Substitutions in a nanobody modelled against a flavoprotein-like domain

The target is a fumarate reductase/succinate dehydrogenase flavoprotein-like C-terminal domain-containing protein from the Patescibacteria group, or possibly one domain of it: MIRQQLQKLMWEKVGIVRRRRYLKEALKQIKKWEKQKVEDMELRNMLLVSRLIVESALKRKKSLGCHYVL

The starting binder is a 123-residue nanobody (VHH): QVQLQESGGGLVQAGSSLRLACAATGSPLSIYATGWYRQAPGKQRGMVAIITADGFLIYADSVKGRFTISRDNAKNTVYLQMNSLKPEDTATYYCHAFRLYGSSRSGGLGNYWGQGTQVTVSS

Predicted structure:
Amino acid sequence: MIRQQLQKLMWEKVGIVRRRRYLKEALKQIKKWEKQKVEDMELRNMLLVSRLIVESALKRKKSLGCHYVL
Amino acid sequence: QVQLQESGGGLVQAGSSLRLACAATGSPLSIYATGWYRQAPGKQRGMVAIITADGFLIYADSVKGRFTISRDNAKNTVYLQMNSLKPEDTATYYCHAFRLYGSSRSGGLGNYWGQGTQVTVSS
Repeated sequence: MIRQQLQKLMWEKVGIVRRRRYLKEALKQIKKWEKQKVEDMELRNMLLVSRLIVESALKRKKSLGCHYVL
Repeated sequence: QVQLQESGGGLVQAGSSLRLACAATGSPLSIYATGWYRQAPGKQRGMVAIITADGFLIYADSVKGRFTISRDNAKNTVYLQMNSLKPEDTATYYCHAFRLYGSSRSGGLGNYWGQGTQVTVSS
């Protein structure tokens, strides 16, 4: 389900290696989920937070040397 | 597990300042993306400010230049300095801590909320 898929997406594309290509892929998928009717208010908030974190990481000129920890 | 306790809310006049604090126990906030959200009656809960574990700051457009988020790792506390308060800032303010567990692909999300503190700004 979306909750488990979000956890996996954030781990694989955001949490381990901060490549811009992976961040863009994560952002695209999160936006797709946000467009769906998600009735779980907690999941909607998790999607919002995850999108904002990814968007902010994309605004940086270079990736930091450590993992991006949520 | 982390437990979050907000403080610092109150009733103030427009133009005043308040400082909210979110004190945490159980885990260091330095490993979380920690932030403030607010919810006014009849509205959805919205992001106000976030500080990431590595110190990156995110603000809602409506509060940029007026609010400042910070973290004191020694006190395990995140603060929100709110200046130039407006009636539209009236809301319940919630502290939020969010983390993916990085040592296991099967690890769960850390997703914790405080109980909220009321901020009321009168004209």

The site is mostly helical. It combines nonpolar target residues, including L6, M10, M46, V49, L52 and I53, with polar ones such as Q7, E42, N45 and S56. Numbering is sequential along each chain and follows no antibody scheme. All structures, and every gain, loss or lack of effect, are computational estimates rather than measurements.

The first design makes the substitution F98->V in CDR3. The starting binder cannot be placed reliably on the target, so its residues have no assignable partners. The variant is predicted to keep about the same affinity. The smaller, branched side chain leaves the placement unresolved, and the start remains the best design so far.

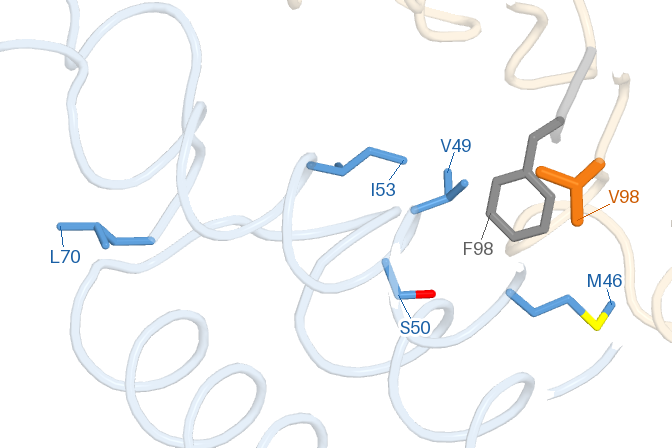
F98->V near target M46, V49 and I53, with the old side chain gray, the new one orange and target residues blue. Here and below, any dashes link polar atoms that lie close in one sampled model; the discussion ignores those that don't recur across predictions.

Y32->F + S103->H removes a hydroxyl in CDR1 and adds an imidazole in CDR3. Predicted affinity is essentially unaltered, and no dependable binding mode emerges.

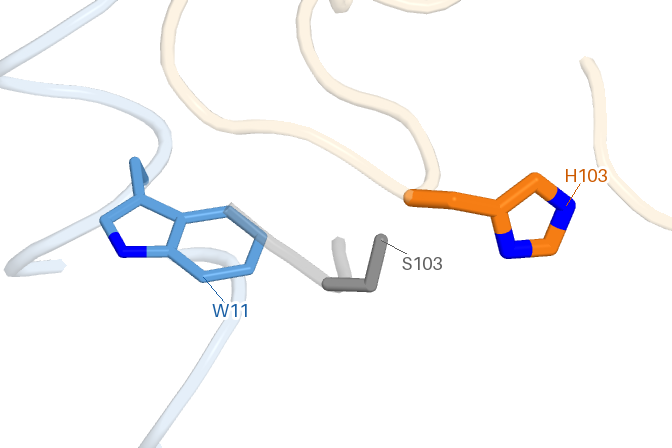
S103->H beside target W11.

R99->T + L100->F removes a positive charge from CDR3 and puts an aromatic ring next door. This is expected to leave the binder about as able to bind the target, with its orientation still uncertain.

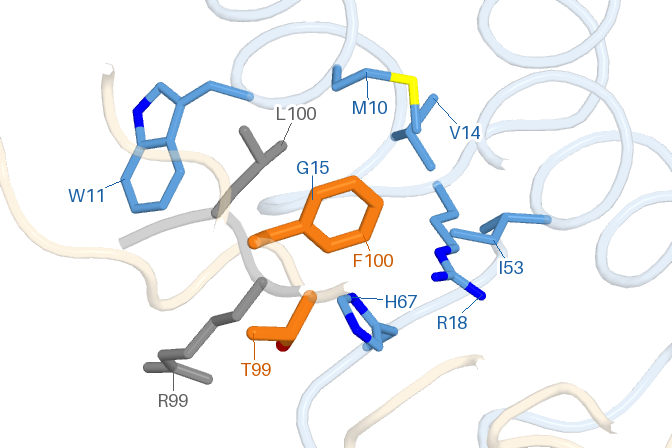
R99->T + L100->F with target M10, W11, R18 and I53.

Y101->L + L109->Y exchanges an aromatic and an aliphatic side chain within CDR3. The computed effect is negligible, and neither new residue has contacts that can be trusted.

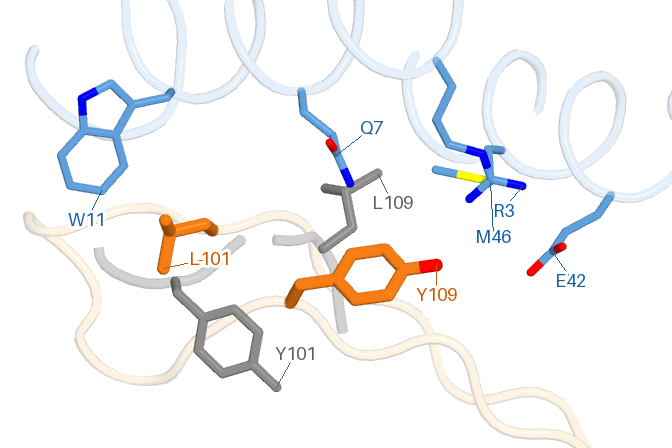
Y101->L + L109->Y with target Q7, W11, E42 and M46.

L109->I moves a branch point while preserving size and hydrophobicity. On this prediction, binding would be little different, and the complex remains poorly defined.

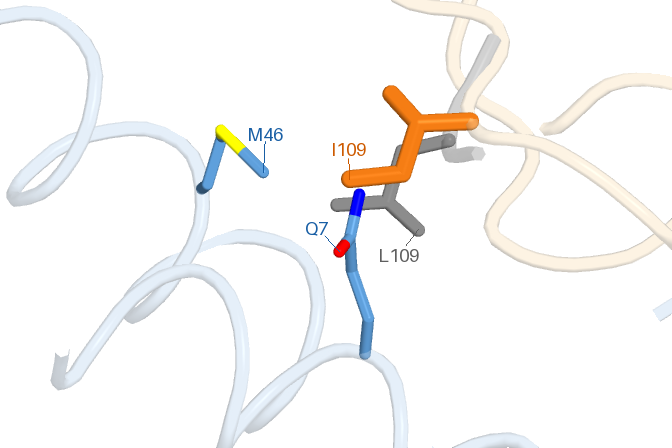
L109->I near target Q7 and M46.

F98->M replaces the ring with a flexible thioether chain. The substitution neither boosts nor compromises modelled affinity appreciably. Like valine, methionine here does not settle the binder.

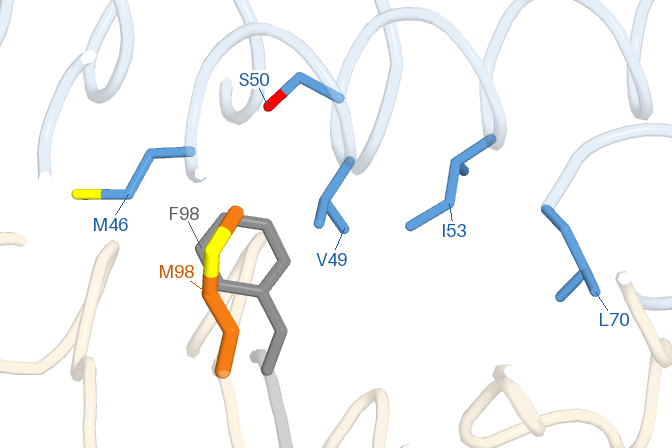
F98->M with target M46, V49, S50 and I53.

R105->G deletes a long cationic side chain and loosens the CDR3 backbone. The variant roughly retains its predicted affinity, again without a clear position on the target.

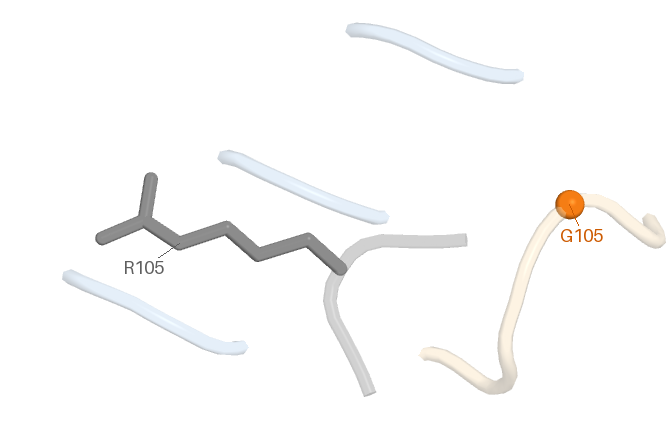
R105->G with the old binder overlaid on the new pose and no target residue close enough to draw.

Y32->W + G108->R enlarges the CDR1 aromatic and adds a charge to CDR3. Computed affinity stays in the same class, and there is no reliable interface to interpret.

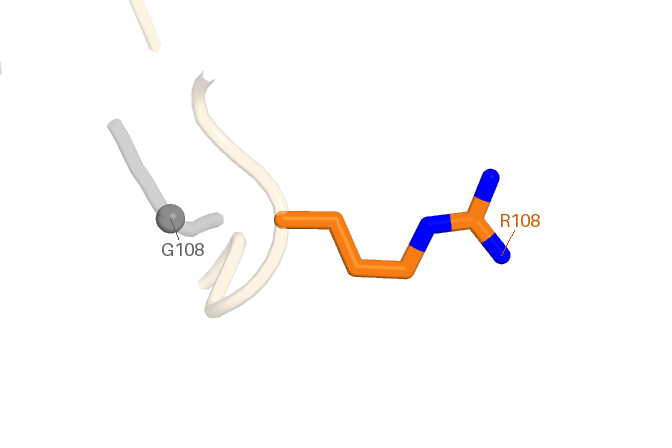
G108->R with the old binder superposed on the new pose and no target residue in range.

R105->N substitutes a short, neutral amide for arginine. The binder is predicted to be about as capable as before. Neither way of removing this charge resolves its placement.

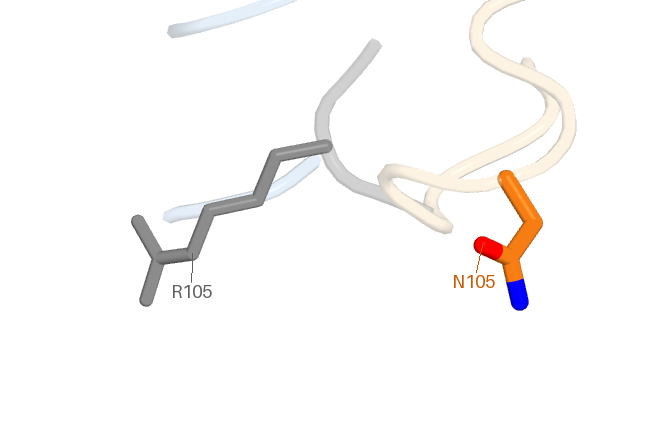
R105->N with the old binder laid over the new pose and no target residue nearby.

N111->S shortens a polar side chain late in CDR3. The modelled effect is close to neutral, and the docking is still ambiguous.

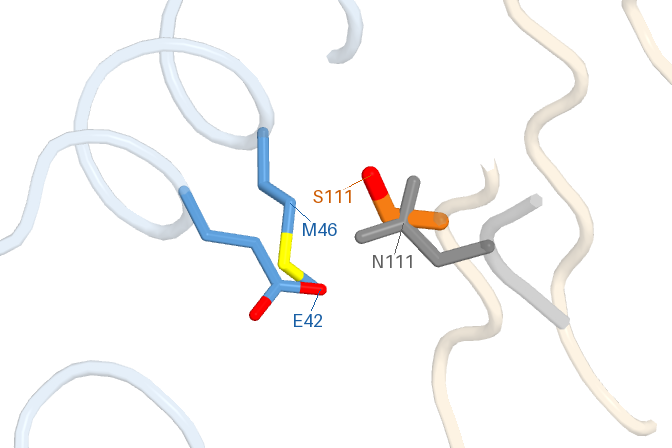
N111->S near target E42 and M46.

Y32->W + D54->N pairs the CDR1 tryptophan with loss of a negative charge in CDR2. Binding is expected to be much the same, and the geometry stays uncertain. None of the substitutions up to this point is carried forward.

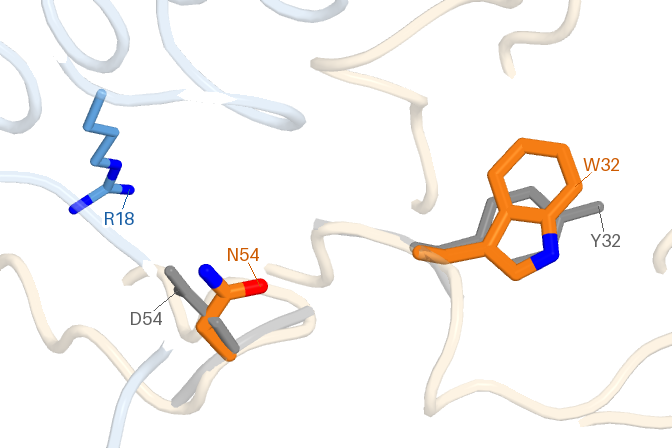
Y32->W + D54->N with target R18, the old binder overlaid on the new pose.

F98->L + L100->F swaps the ring and the leucine at two CDR3 positions, neither of which has established contacts. The pair boosts predicted affinity, and this becomes the best design so far. The binder now has a well-defined placement: its L98 rests on target M46 and V49, while its F100 lies against target L6, Q7, M10 and M46. The ring plausibly bridges two helical segments, with leucine fitting the adjacent nonpolar surface. F100 makes no clear difference alongside F98 and T99, so its value seems to depend on its neighbors.

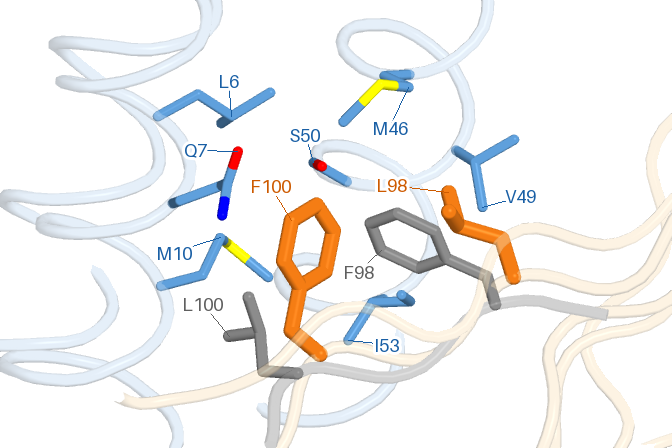
F98->L + L100->F with target L6, Q7, M10, M46 and V49.

On that background, I58->S alters a CDR2 residue that touches target L52. The variant gains predicted affinity and is carried forward. Binder S58 still meets the same leucine, so the contacts do not explain the gain.

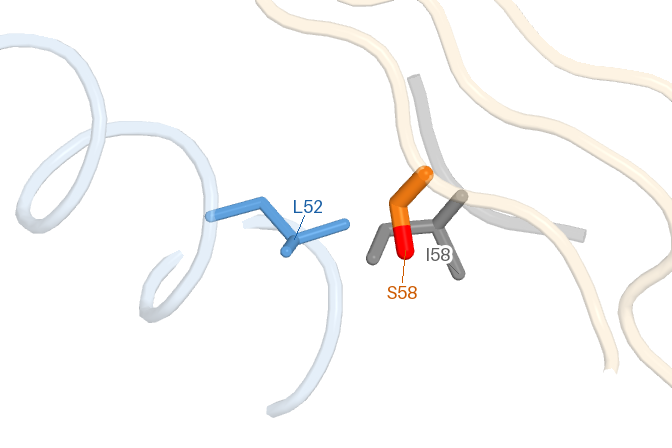
I58->S beside target L52.

F56->L + L98->R changes a CDR2 ring lying on target S56 and K59, together with the leucine on target M46 and V49. Predicted affinity is severely compromised, and the pair is dropped. Binder L56 contacts target L52, E55 and S56, while binder R98 keeps the leucine's partners and forms a salt bridge with target E42. The binder shifts: its F100 trades target L6 for V49, its A33 leaves target I53, and its R45 replaces Q44 against target M41. A charge beside nonpolar surface may cost more than the salt bridge returns, although the two substitutions are not tested separately.

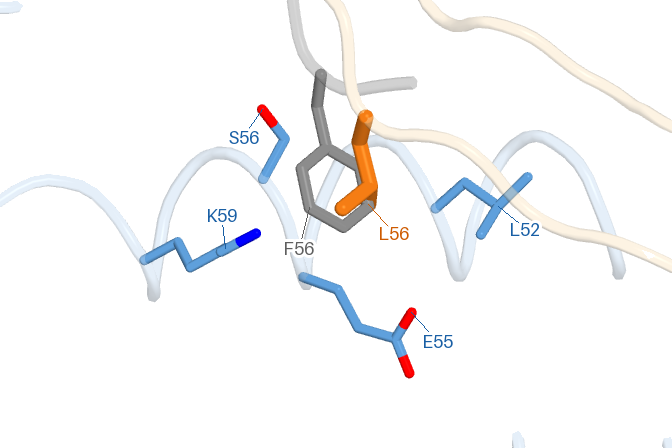
F56->L with target L52, E55, S56 and K59.

F100->S replaces the ring that contacts target L6, Q7, M10 and M46. The binder is predicted to be less able to bind, so F100 stays. In a shifted pose, binder S100 touches target I53 and makes a backbone hydrogen bond to target R18. Binder Y101 also reaches R18, and binder L109 moves onto target L6 and M10. However, binder D54 loses its hydrogen bond to target S56, and binder L98 parts from target M46. This single substitution suggests that the ring anchors the wider interface in a way a small polar group cannot.

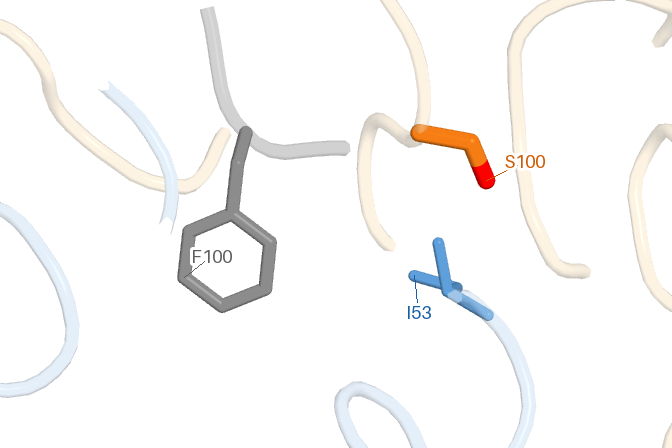
F100->S with target I53, the old binder superposed on the new pose.

F100->L + S104->G returns that same ring to leucine and removes a serine that only grazes target Q7. The computed effect is unfavorable, and neither substitution is kept. Binder L100 reaches target M10 and M46 but not L6 or Q7, binder G104 has no consistent partner, and binder A33 loses target I53. The shorter reach of leucine is a likely cause, though extra flexibility from glycine may contribute.

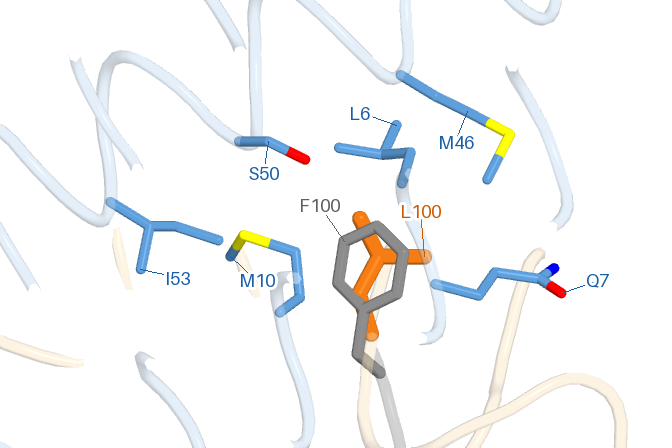
F100->L with target L6, Q7, M10 and M46.

T52->G + L98->G removes two side chains. Binder T52, in CDR2, sits against target L52 and S56 and hydrogen-bonds to the latter, while binder L98 covers target M46 and V49. On this prediction, binding would be much weaker, and the best design so far is unchanged. The binder can no longer be placed reliably. Stripping contacts from two loops while freeing their backbones probably undermines the interface, but the share of each substitution is unknown.

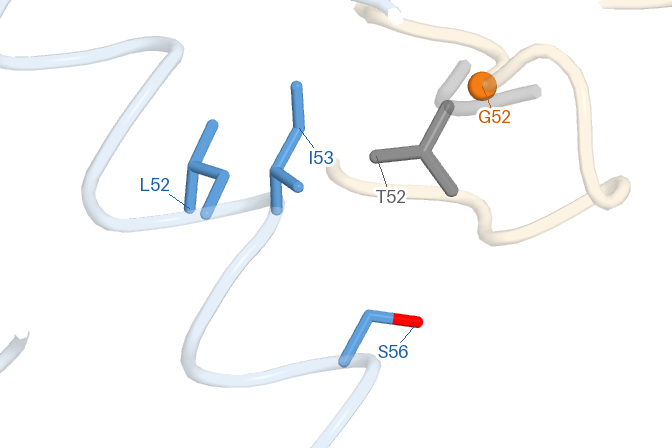
T52->G with target L52, I53 and S56.

F56->G removes the CDR2 ring that leans on target S56 and K59. The substitution raises predicted affinity and is retained. Binder G56 makes a backbone hydrogen bond to target S56. Elsewhere, binder T52 gains target I53 and binder S103 gains target W11, while binder I50 loses target L48. Removing the bulk may let the loop backbone approach the serine more favorably.

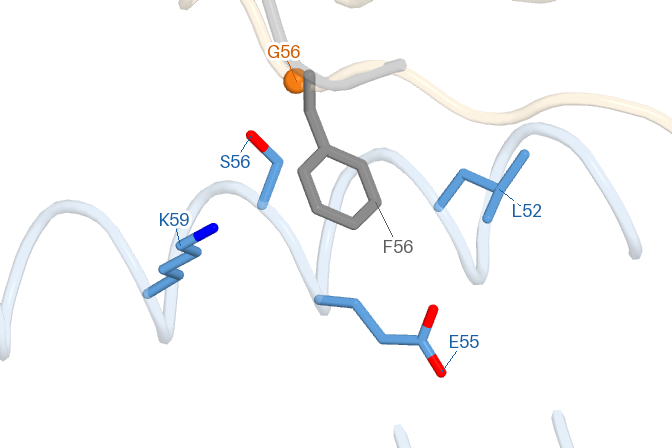
F56->G with target L52, E55, S56 and K59.

The best design overall carries F56->G + I58->S + F98->L + L100->F and is predicted to bind far better than the start, through a confidently modelled interface: QVQLQESGGGLVQAGSSLRLACAATGSPLSIYATGWYRQAPGKQRGMVAIITADGGLSYADSVKGRFTISRDNAKNTVYLQMNSLKPEDTATYYCHALRFYGSSRSGGLGNYWGQGTQVTVSS

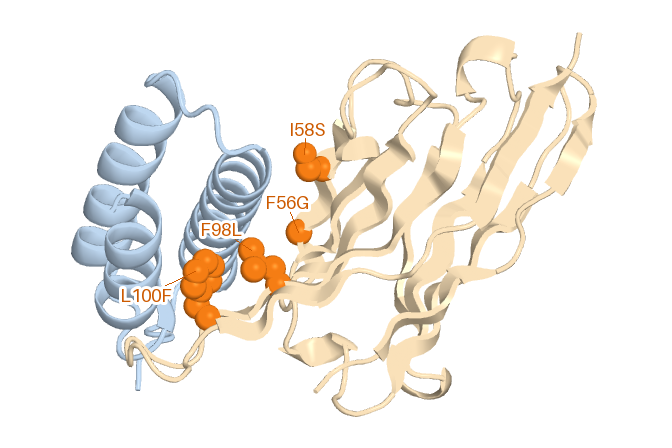
The final complex, with the target pale blue, the binder pale orange and side chains that differ from the start as orange spheres.

The predictions favor a binder that covers the target's nonpolar helical surface with two CDR3 residues: an aromatic ring at position 100, against target L6, Q7, M10 and M46, and leucine at position 98, against target M46 and V49. The evidence is more direct for the ring, since L98 is only ever introduced or replaced together with another substitution. In CDR2 they favor glycine at 56 and serine at 58, with binder T52, D54 and G56 all hydrogen-bonding to target S56.

Unchanged residues complete the modelled interface. Binder G102 and G107 make backbone hydrogen bonds to target Q7, binder N111 and W113 hydrogen-bond to target E42, and binder Y37 does so to target N45. Binder A33, M47 and L109 add nonpolar contact with target I53, L48 and M46, respectively.

The predictions argue against serine at binder position 100 and against keeping the ring at 56. On the weaker evidence of paired substitutions, they also disfavor leucine at 100, arginine or glycine at 98, and glycine at 52. A new salt bridge or hydrogen bond is not sufficient on its own, and substitutions that look neutral before the binder has a defined placement say little about what the finished interface tolerates.